# Fitting a helical minibinder to a DUF4174 protein

The target is a DUF4174 domain-containing protein from Psychroflexus, possibly just one domain of it. Its binding site brings together a hydrophobic stretch near the N-terminus and a helix near the C-terminus, where nonpolar side chains lie beside arginine.

Target sequence: MKFLIGFILFNFMMSSQGFNDKRILVLTAKEMTSEVTEQLDRLQKNSLEVEKRRLAIFTLINGKVKAIINSSDRSLEFVTKNKDDFTETSTLTLYLIGLDQGLKNTFKGLENPQQIFRHIDNMPMRQAEIRINRE

Starting minibinder, 64 residues: MTKEEAIEFFKEILEELEKKKGESEAVDKAINAAEAILEVVEEAEIEKGEYFVMYYMSILMKFQ

A model of the two together, with the target as the first chain:
């Protein structure tokens, strides 16, 4: 009976705290600058593409976490609990976190959202989502 | 869970579901989802196969 094996694995994974319900992009800087504001504007103008990829967007500026787009309770909890793992730099830095809570890429400076989406679309889990959700 | 273990998991699920193909929309959707995930798992370099199992289970909960 293979269903029981799948059920056991599901319960184990739920208890492990190894997965998030959103991909996460954390924008870090030492202060709110025009570059940070521009990055947020670009992402908000692409909100449908952000939501399609289950991407939650946060800022972490001077130690303060703020949810910007598409956050969930679980994604907010992850960023808040792990905020010391996102190194602040003098300039804008973007940290892309996969559903498996792993750091997938770091972007330095103002980034075209399409480049962020390309990185997400290359993830095996995203490719499974694309196949399942396509018409 | 290794790539090979994840492949085996989805192949076993598909073997059982294929016996019930056409019995309900939920079964047919479960087959389609498992086939899509198996294709990706076979083609990709993955380190944590259990992640795909968790995704599949979340999809199944939506079919009920």
């Amino acid at each position: 009976m293979k269903f029981l094996i799948g059920f056991i694995l599901f319960n184990f994974m739920m208890s492990s705290q190894g997965f998030n319900d959103k991909r996460i992009l954390v924008l870090t800087a030492k202060e709110m600058t025009s570059e940070v504001t521009e990055q947020l504007d670009r992402l908000q103008k692409n909100s449908l593409e952000v939501e399609k990829r289950r991407l939650a967007i946060f800022t972490l500026i001077n130690g303060k976490v703020k949810a910007i787009i598409n956050s969930s309770d679980r994604s907010l909890e992850f960023v808040t609990k792990n905020k010391d793992d996102f190194t602040e730099t003098s300039t804008l830095t973007l940290y892309l976190i996969g559903l498996d809570q792993g750091l997938k890429n770091t972007f330095k400076g103002l980034e075209n959202p399409q480049q962020i989406f390309r990185h997400i679309d290359n993830m095996p889990m995203r490719q499974a989502e694309i196949r399942i959700n396509r018409e | 869970m290794t790539k090979e273990e994840a492949i085996e998991f989805f192949k076993e699920i598909l073997e059982e579901l294929e016996k019930k193909k056409g019995e309900s929309e939920a079964v047919d959707k479960a087959i389609n989802a498992a086939e899509a995930i198996l294709e990706v798992v076979e083609e990709a370099e993955i380190e944590k196969g259990e992640y795909f199992v968790m995704y599949y289970m979340s999809i199944l909960m939506k079919f009920q």

All structures here are predictions, and each verdict on binding comes from a computed assessment of the interface, with nothing measured.

In the starting complex, binder helices 2 and 3 and the loop between them lie against the target's C-terminal helix, from P124 to I132. Binder E39 forms a salt bridge with target R131, and helix 3 also reaches target M13 and F19. Each design is made from the best one so far, called the parent, and compared with it.

## Design 1: M54Q

Binder M54, on helix 3, rests against target M13 and F19. Changing it to glutamine makes the design much less likely to bind, by the model. No reliable pose emerges. Glutamine is close to methionine in size, so the trouble may be a polar amide among greasy neighbours.

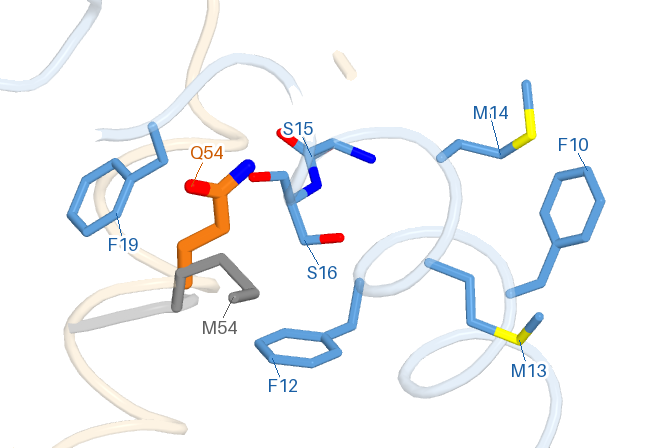
M54Q near target M13 and F19, with the old side chain in gray, the new one in orange and target residues in blue. Only one of the repeated predictions is pictured each time, with dashes for its possible hydrogen bonds; the text follows the consensus of the predictions, so the two can differ.

## Design 2: A36W

This mutation puts tryptophan on binder helix 2, where A36 touches target R131 and I132. The model finds binding far less likely and cannot place the binder with confidence. The helices probably approach too closely here to admit an indole ring.

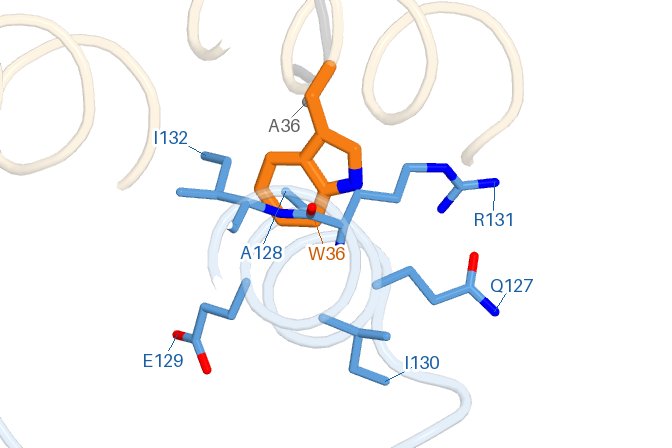
A36W laid onto the parent's pose, beside target A128, R131 and I132.

## Design 3: N32H

Binder N32, a turn earlier on helix 2, has no consistent contact with the target. With histidine there, the design is more likely to bind, by the model, and becomes the parent.

H32 hydrogen-bonds to the backbone of target I132 and lies against I132 and R134. The binder shifts, and its A36 loses touch with target I132. The gain plausibly comes from imidazole offering both a polar partner for the end of the target helix and a flat surface for packing.

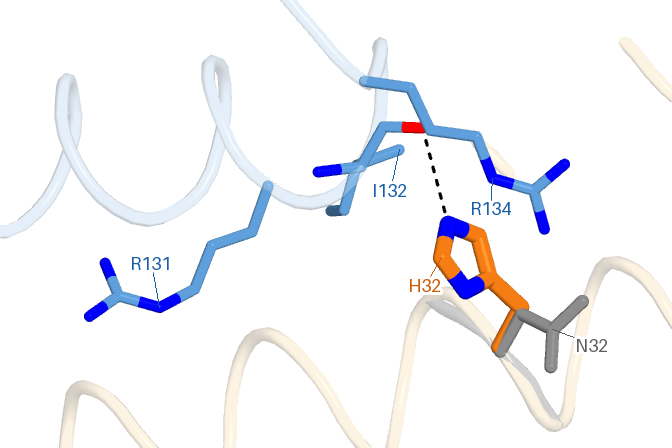
N32H with target R131, I132 and R134, the earlier binder laid onto the new pose.

## Design 4: M54Q

The glutamine mutation is now made in the H32 parent, where binder M54 contacts target F10, M14, Q17 and F19. Binding again comes out much less likely in the model, so methionine stays. There is no trustworthy pose, but the parent may still depend on this largely nonpolar contact.

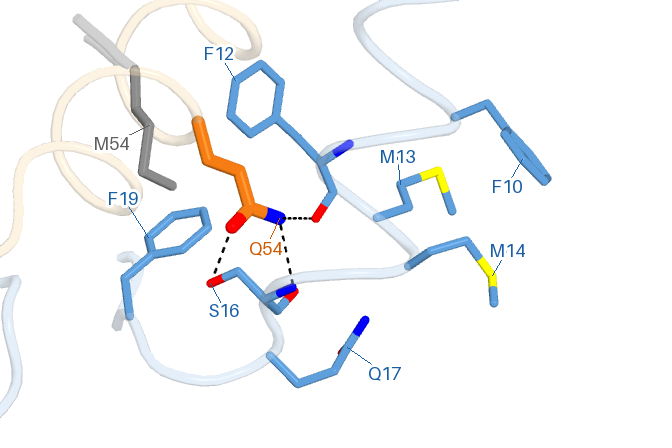
M54Q among target F10, M14, Q17 and F19.

## Design 5: A44F

Phenylalanine replaces A44, which touches target P124 from the binder loop after helix 2. The model rates this design more likely to bind, and A44F is carried forward with N32H.

F44 reaches both P124 and Q127 of the target. Elsewhere, binder A36 regains target I132, and binder E43 forms a salt bridge with target R131. The ring seems to cover surface that alanine cannot reach, perhaps seating the whole of helix 2 better.

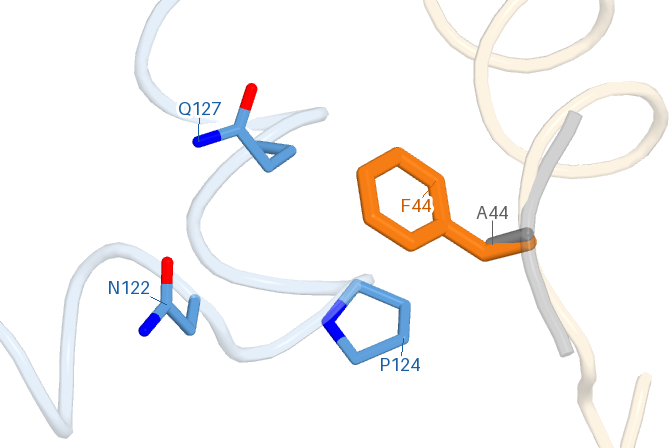
A44F next to target N122, P124 and Q127.

## Design 6: M54Q

In the parent carrying H32 and F44, binder M54 touches only target M13, and glutamine is substituted once more. By the model, the design is about as likely to bind as its parent, which is retained.

Q54 lies against target F19. One reading is that, with F44 present, the interface leans less on methionine. The predicted cost of a mutation can depend heavily on its background.

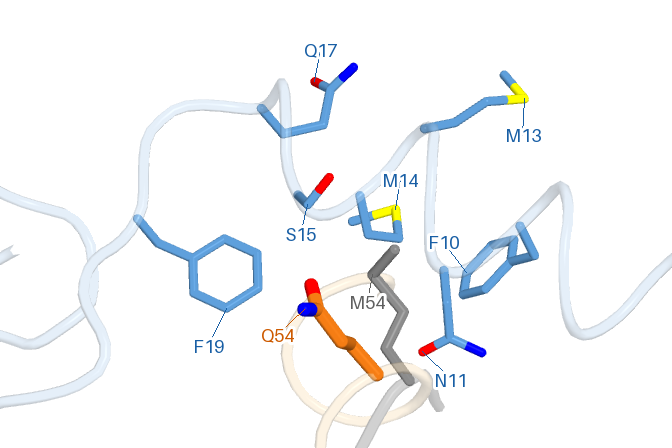
M54Q in the vicinity of target M13, S15 and F19.

## Design 7: I46L and F52Y

Two binder residues change together: loop residue I46, which touches target P124, becomes leucine, and F52 on helix 3, which touches target P124 and M125, becomes tyrosine. The pair leaves the design far less likely to bind, according to the model.

The binder adopts a different pose, in which L46 still meets target P124 but Y52 has no stable partner. A hydroxyl may be unwelcome on that nonpolar patch, though leucine's altered branching could also contribute.

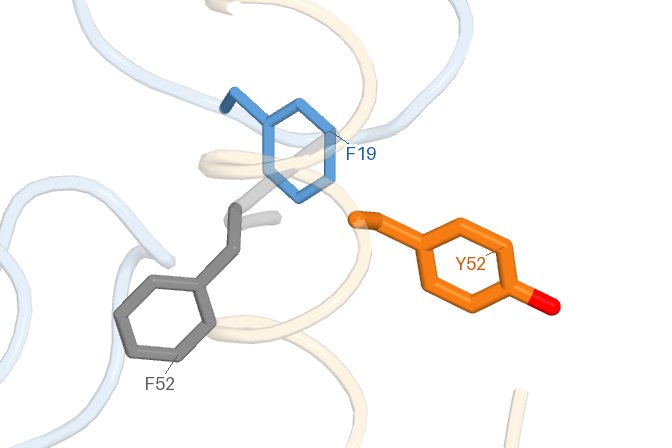
F52Y with target F19, the earlier binder laid onto the new pose.

## Design 8: H32A and F52I

In the parent, binder H32 hydrogen-bonds to target R134 and to the backbone of R131 and I132, while binder F52 covers target P124 and M125. They become alanine and isoleucine, respectively. The model judges binding much less likely and settles on no convincing arrangement. Alanine cannot make histidine's side-chain hydrogen bonds, and isoleucine lacks phenylalanine's broad face, so either loss or both could be responsible.

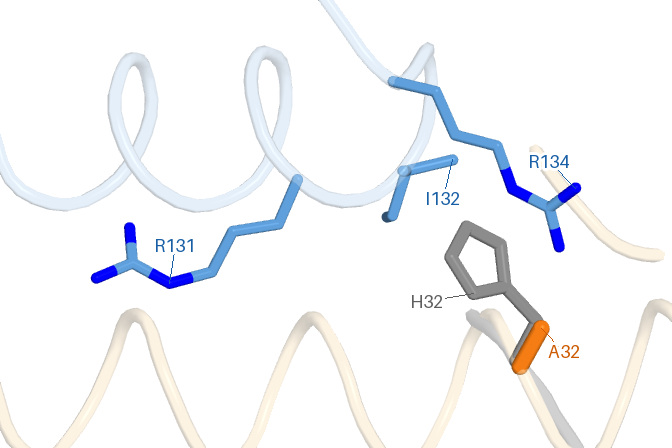
H32A laid onto the parent's pose, near target R131, I132 and R134.

## Design 9: K48W

K48, in the binder loop before helix 3, makes no persistent target contact. Exchanging it for tryptophan gives a design that the model considers much less likely to bind.

W48 finds no steady partner either, yet the pose moves. Binder I13 picks up target F3, and binder Y51 hydrogen-bonds to target Q17. Meanwhile binder I37, F52 and Y55 lose target I132, P124 and E129, respectively. The effect looks indirect, with an altered loop perhaps drawing the binder off the target's C-terminal helix.

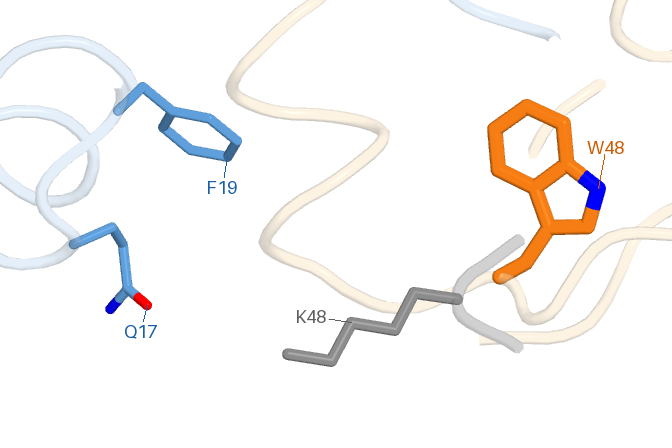
K48W shown with target Q17 and F19.

## Design 10: F44L

Leucine takes the place of binder F44, the loop residue lying over target P124 and Q127. Modelled binding becomes far less likely, with no dependable pose. Since phenylalanine outperforms both alanine and leucine, its reach or flat shape probably matters beyond simple hydrophobicity.

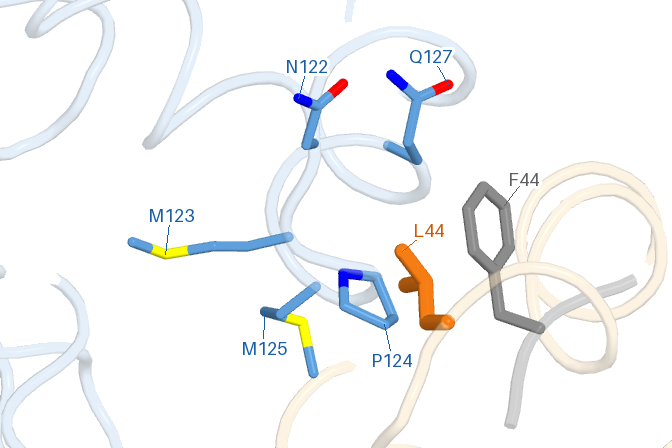
F44L laid onto the parent's pose, by target P124 and Q127.

## Design 11: F52V and M54N

Both mutations fall on binder helix 3: valine for F52, which contacts target P124 and M125, and asparagine for M54, which contacts target M13. This design is much less likely to bind, by the model.

In a shifted pose, V52 keeps only target M125 and N54 has no regular contact, although binder M57 gains target I8. Shortening both side chains presumably thins the nonpolar packing, but their effects cannot be separated.

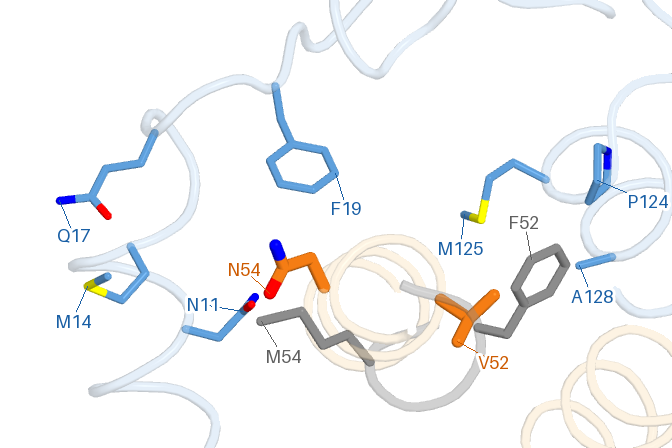
F52V and M54N with target M14, F19, P124 and M125.

## Design 12: E50L

Binder E50, early in helix 3, has no lasting contact with the target and is mutated to leucine. The model makes binding far less likely and offers no reliable placement. The contacts do not explain this. Glutamate often stabilizes the start of a helix, so an effect on the binder's own fold is possible.

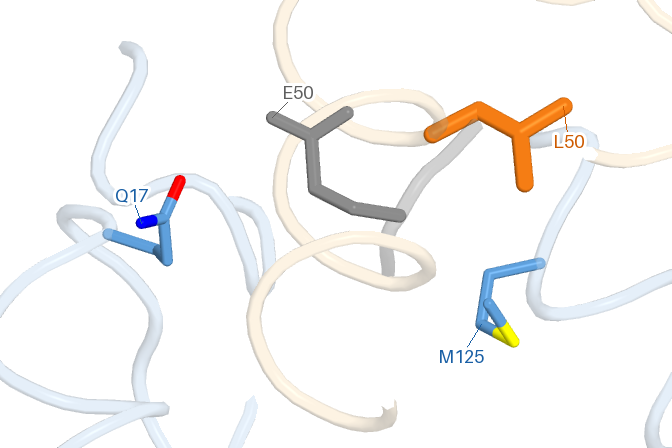
E50L laid onto the parent's pose, with target Q17 and M125.

## Design 13: Y55F

This mutation removes the hydroxyl from binder Y55, which sits on helix 3 against target M125, E129 and I132. By the model, the result is much less likely to bind, and its pose is uncertain. The parent shows no hydrogen bond from Y55 to the target, so the reason is unclear, though the hydroxyl may suit the polar surroundings of target E129.

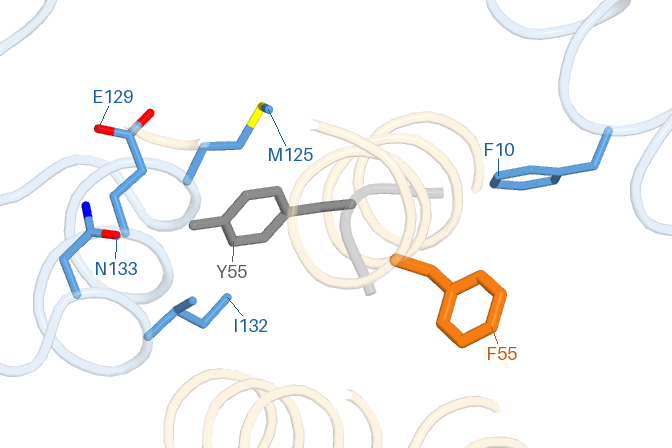
Y55F beside target M125, E129 and I132.

## Design 14: V40L

Binder V40, on helix 2, nestles among target P124, Q127, A128 and R131. Lengthening it to leucine makes binding far less likely in the model's estimate. No well-defined complex results. Valine probably fills this space already, and a longer side chain would push the helices apart.

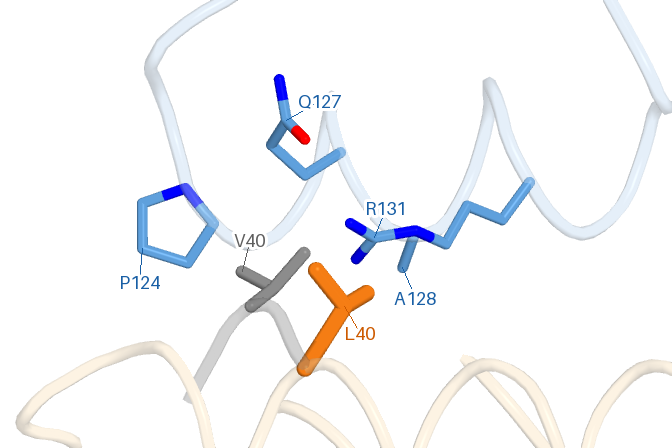
V40L amid target P124, Q127, A128 and R131.

## Design 15: H32D

Aspartate replaces binder H32, which packs and hydrogen-bonds where the target helix ends, around R131, I132 and R134. The design is much less likely to bind, by the model, and cannot be positioned confidently.

A negative charge near arginines is apparently not enough. Aspartate normally cannot donate a side-chain hydrogen bond to backbone carbonyls, and like the original asparagine it has no ring to pack.

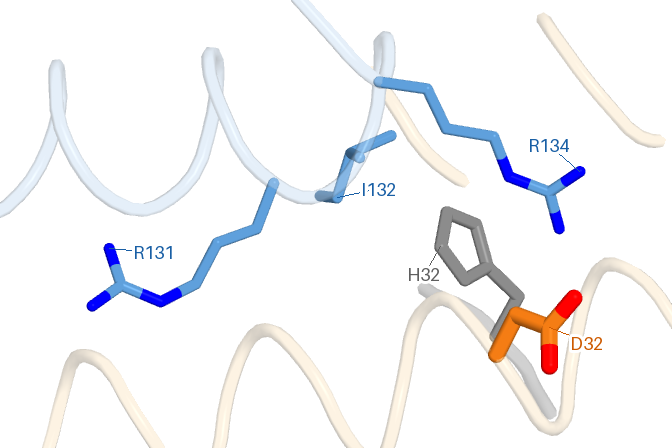
H32D laid onto the parent's pose, alongside target R131, I132 and R134.

## Design 16: I37V and Y51S

Binder I37, on helix 2 against target I132, becomes valine, and binder Y51, on helix 3 against target F19, becomes serine. Together they make the design more likely to bind, by the model, and both pass into the new parent.

V37 has no consistent target contact, and S51 only grazes target F19, which binder Y55 now reaches. Removing one bulky ring may let another settle there, but neither mutation is tested alone, so the credit belongs to the pair.

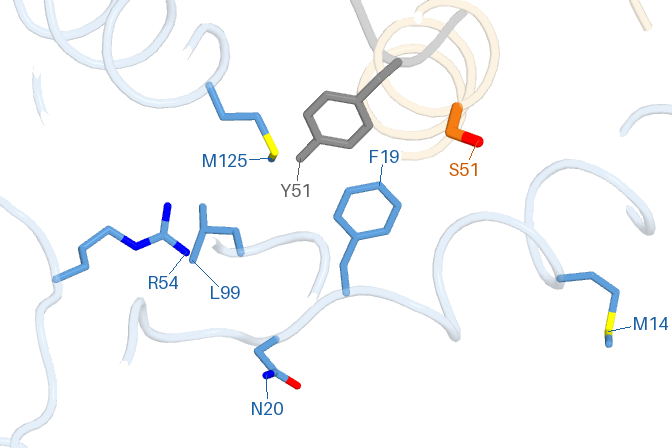
Y51S near target F19, L99 and M125.

## Design 17: A36E

Glutamate is introduced at binder A36, which faces target R131 and I132 in this parent. The model finds the design far less likely to bind and yields no credible pose. As with tryptophan, lack of room is the likely cause, and burying a charge against target I132 could outweigh any attraction to R131.

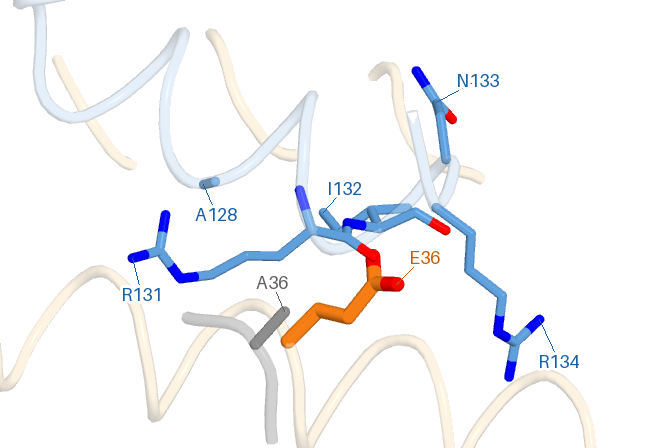
A36E laid onto the parent's pose, close to target R131, I132 and R134.

## Design 18: I13M

Binder I13, on helix 1, just brushes target F12 and is changed to methionine. The modelled likelihood of binding is essentially unchanged, and the parent stays. The new methionine makes no sustained target contact, which suggests that the position is peripheral.

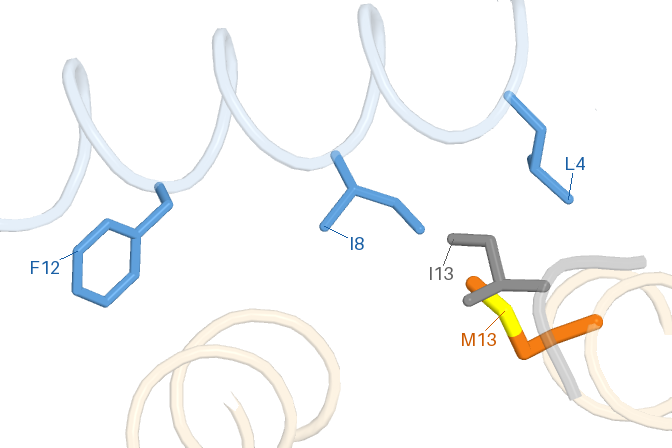
I13M with target L4, I8 and F12.

## The best design

Design 16 is the best overall, carrying N32H, I37V, A44F and Y51S. By the model it is far more likely to bind than the starting design, and its interface is predicted with confidence.

Its sequence: MTKEEAIEFFKEILEELEKKKGESEAVDKAIHAAEAVLEVVEEFEIEKGESFVMYYMSILMKFQ

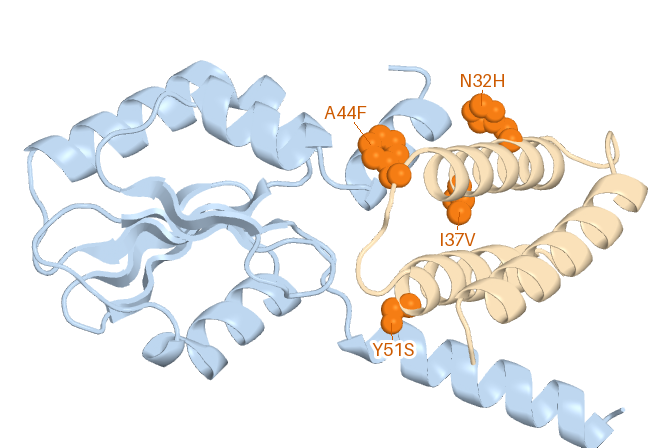
The whole final complex, with the target in pale blue, the binder in pale orange and the side chains that differ from the start as orange spheres.

## What this target wants from a binder

The predictions favor a close fit along the target's C-terminal helix, with a ring at each end. Binder H32 supplies packing and hydrogen bonds around target R131, I132 and R134, while binder F44 lies on target Q127. Between them, the preferred binder residues are compact and nonpolar, A36 and V40, with the acidic E39 and E43 pairing with target R131.

On binder helix 3, the predictions favor phenylalanine at 52 over target P124 and M125, and tyrosine at 55 between target F19 and M125. Binder M54, M57, S58 and M61 meet the target's N-terminal stretch around F12. Methionine is the safer choice at 54, since glutamine is tolerated only once F44 is present. The smaller binder residues V37 and S51 are favored as a pair.

The changes to avoid, by the model, are added bulk at binder positions 36 and 40, acids at 32 or 36 despite the nearby target arginines, and seemingly mild swaps such as F44L and Y55F. Binder K48 and E50 are also best kept: neither holds the target directly, yet a hydrophobic replacement at either makes predicted binding much less likely.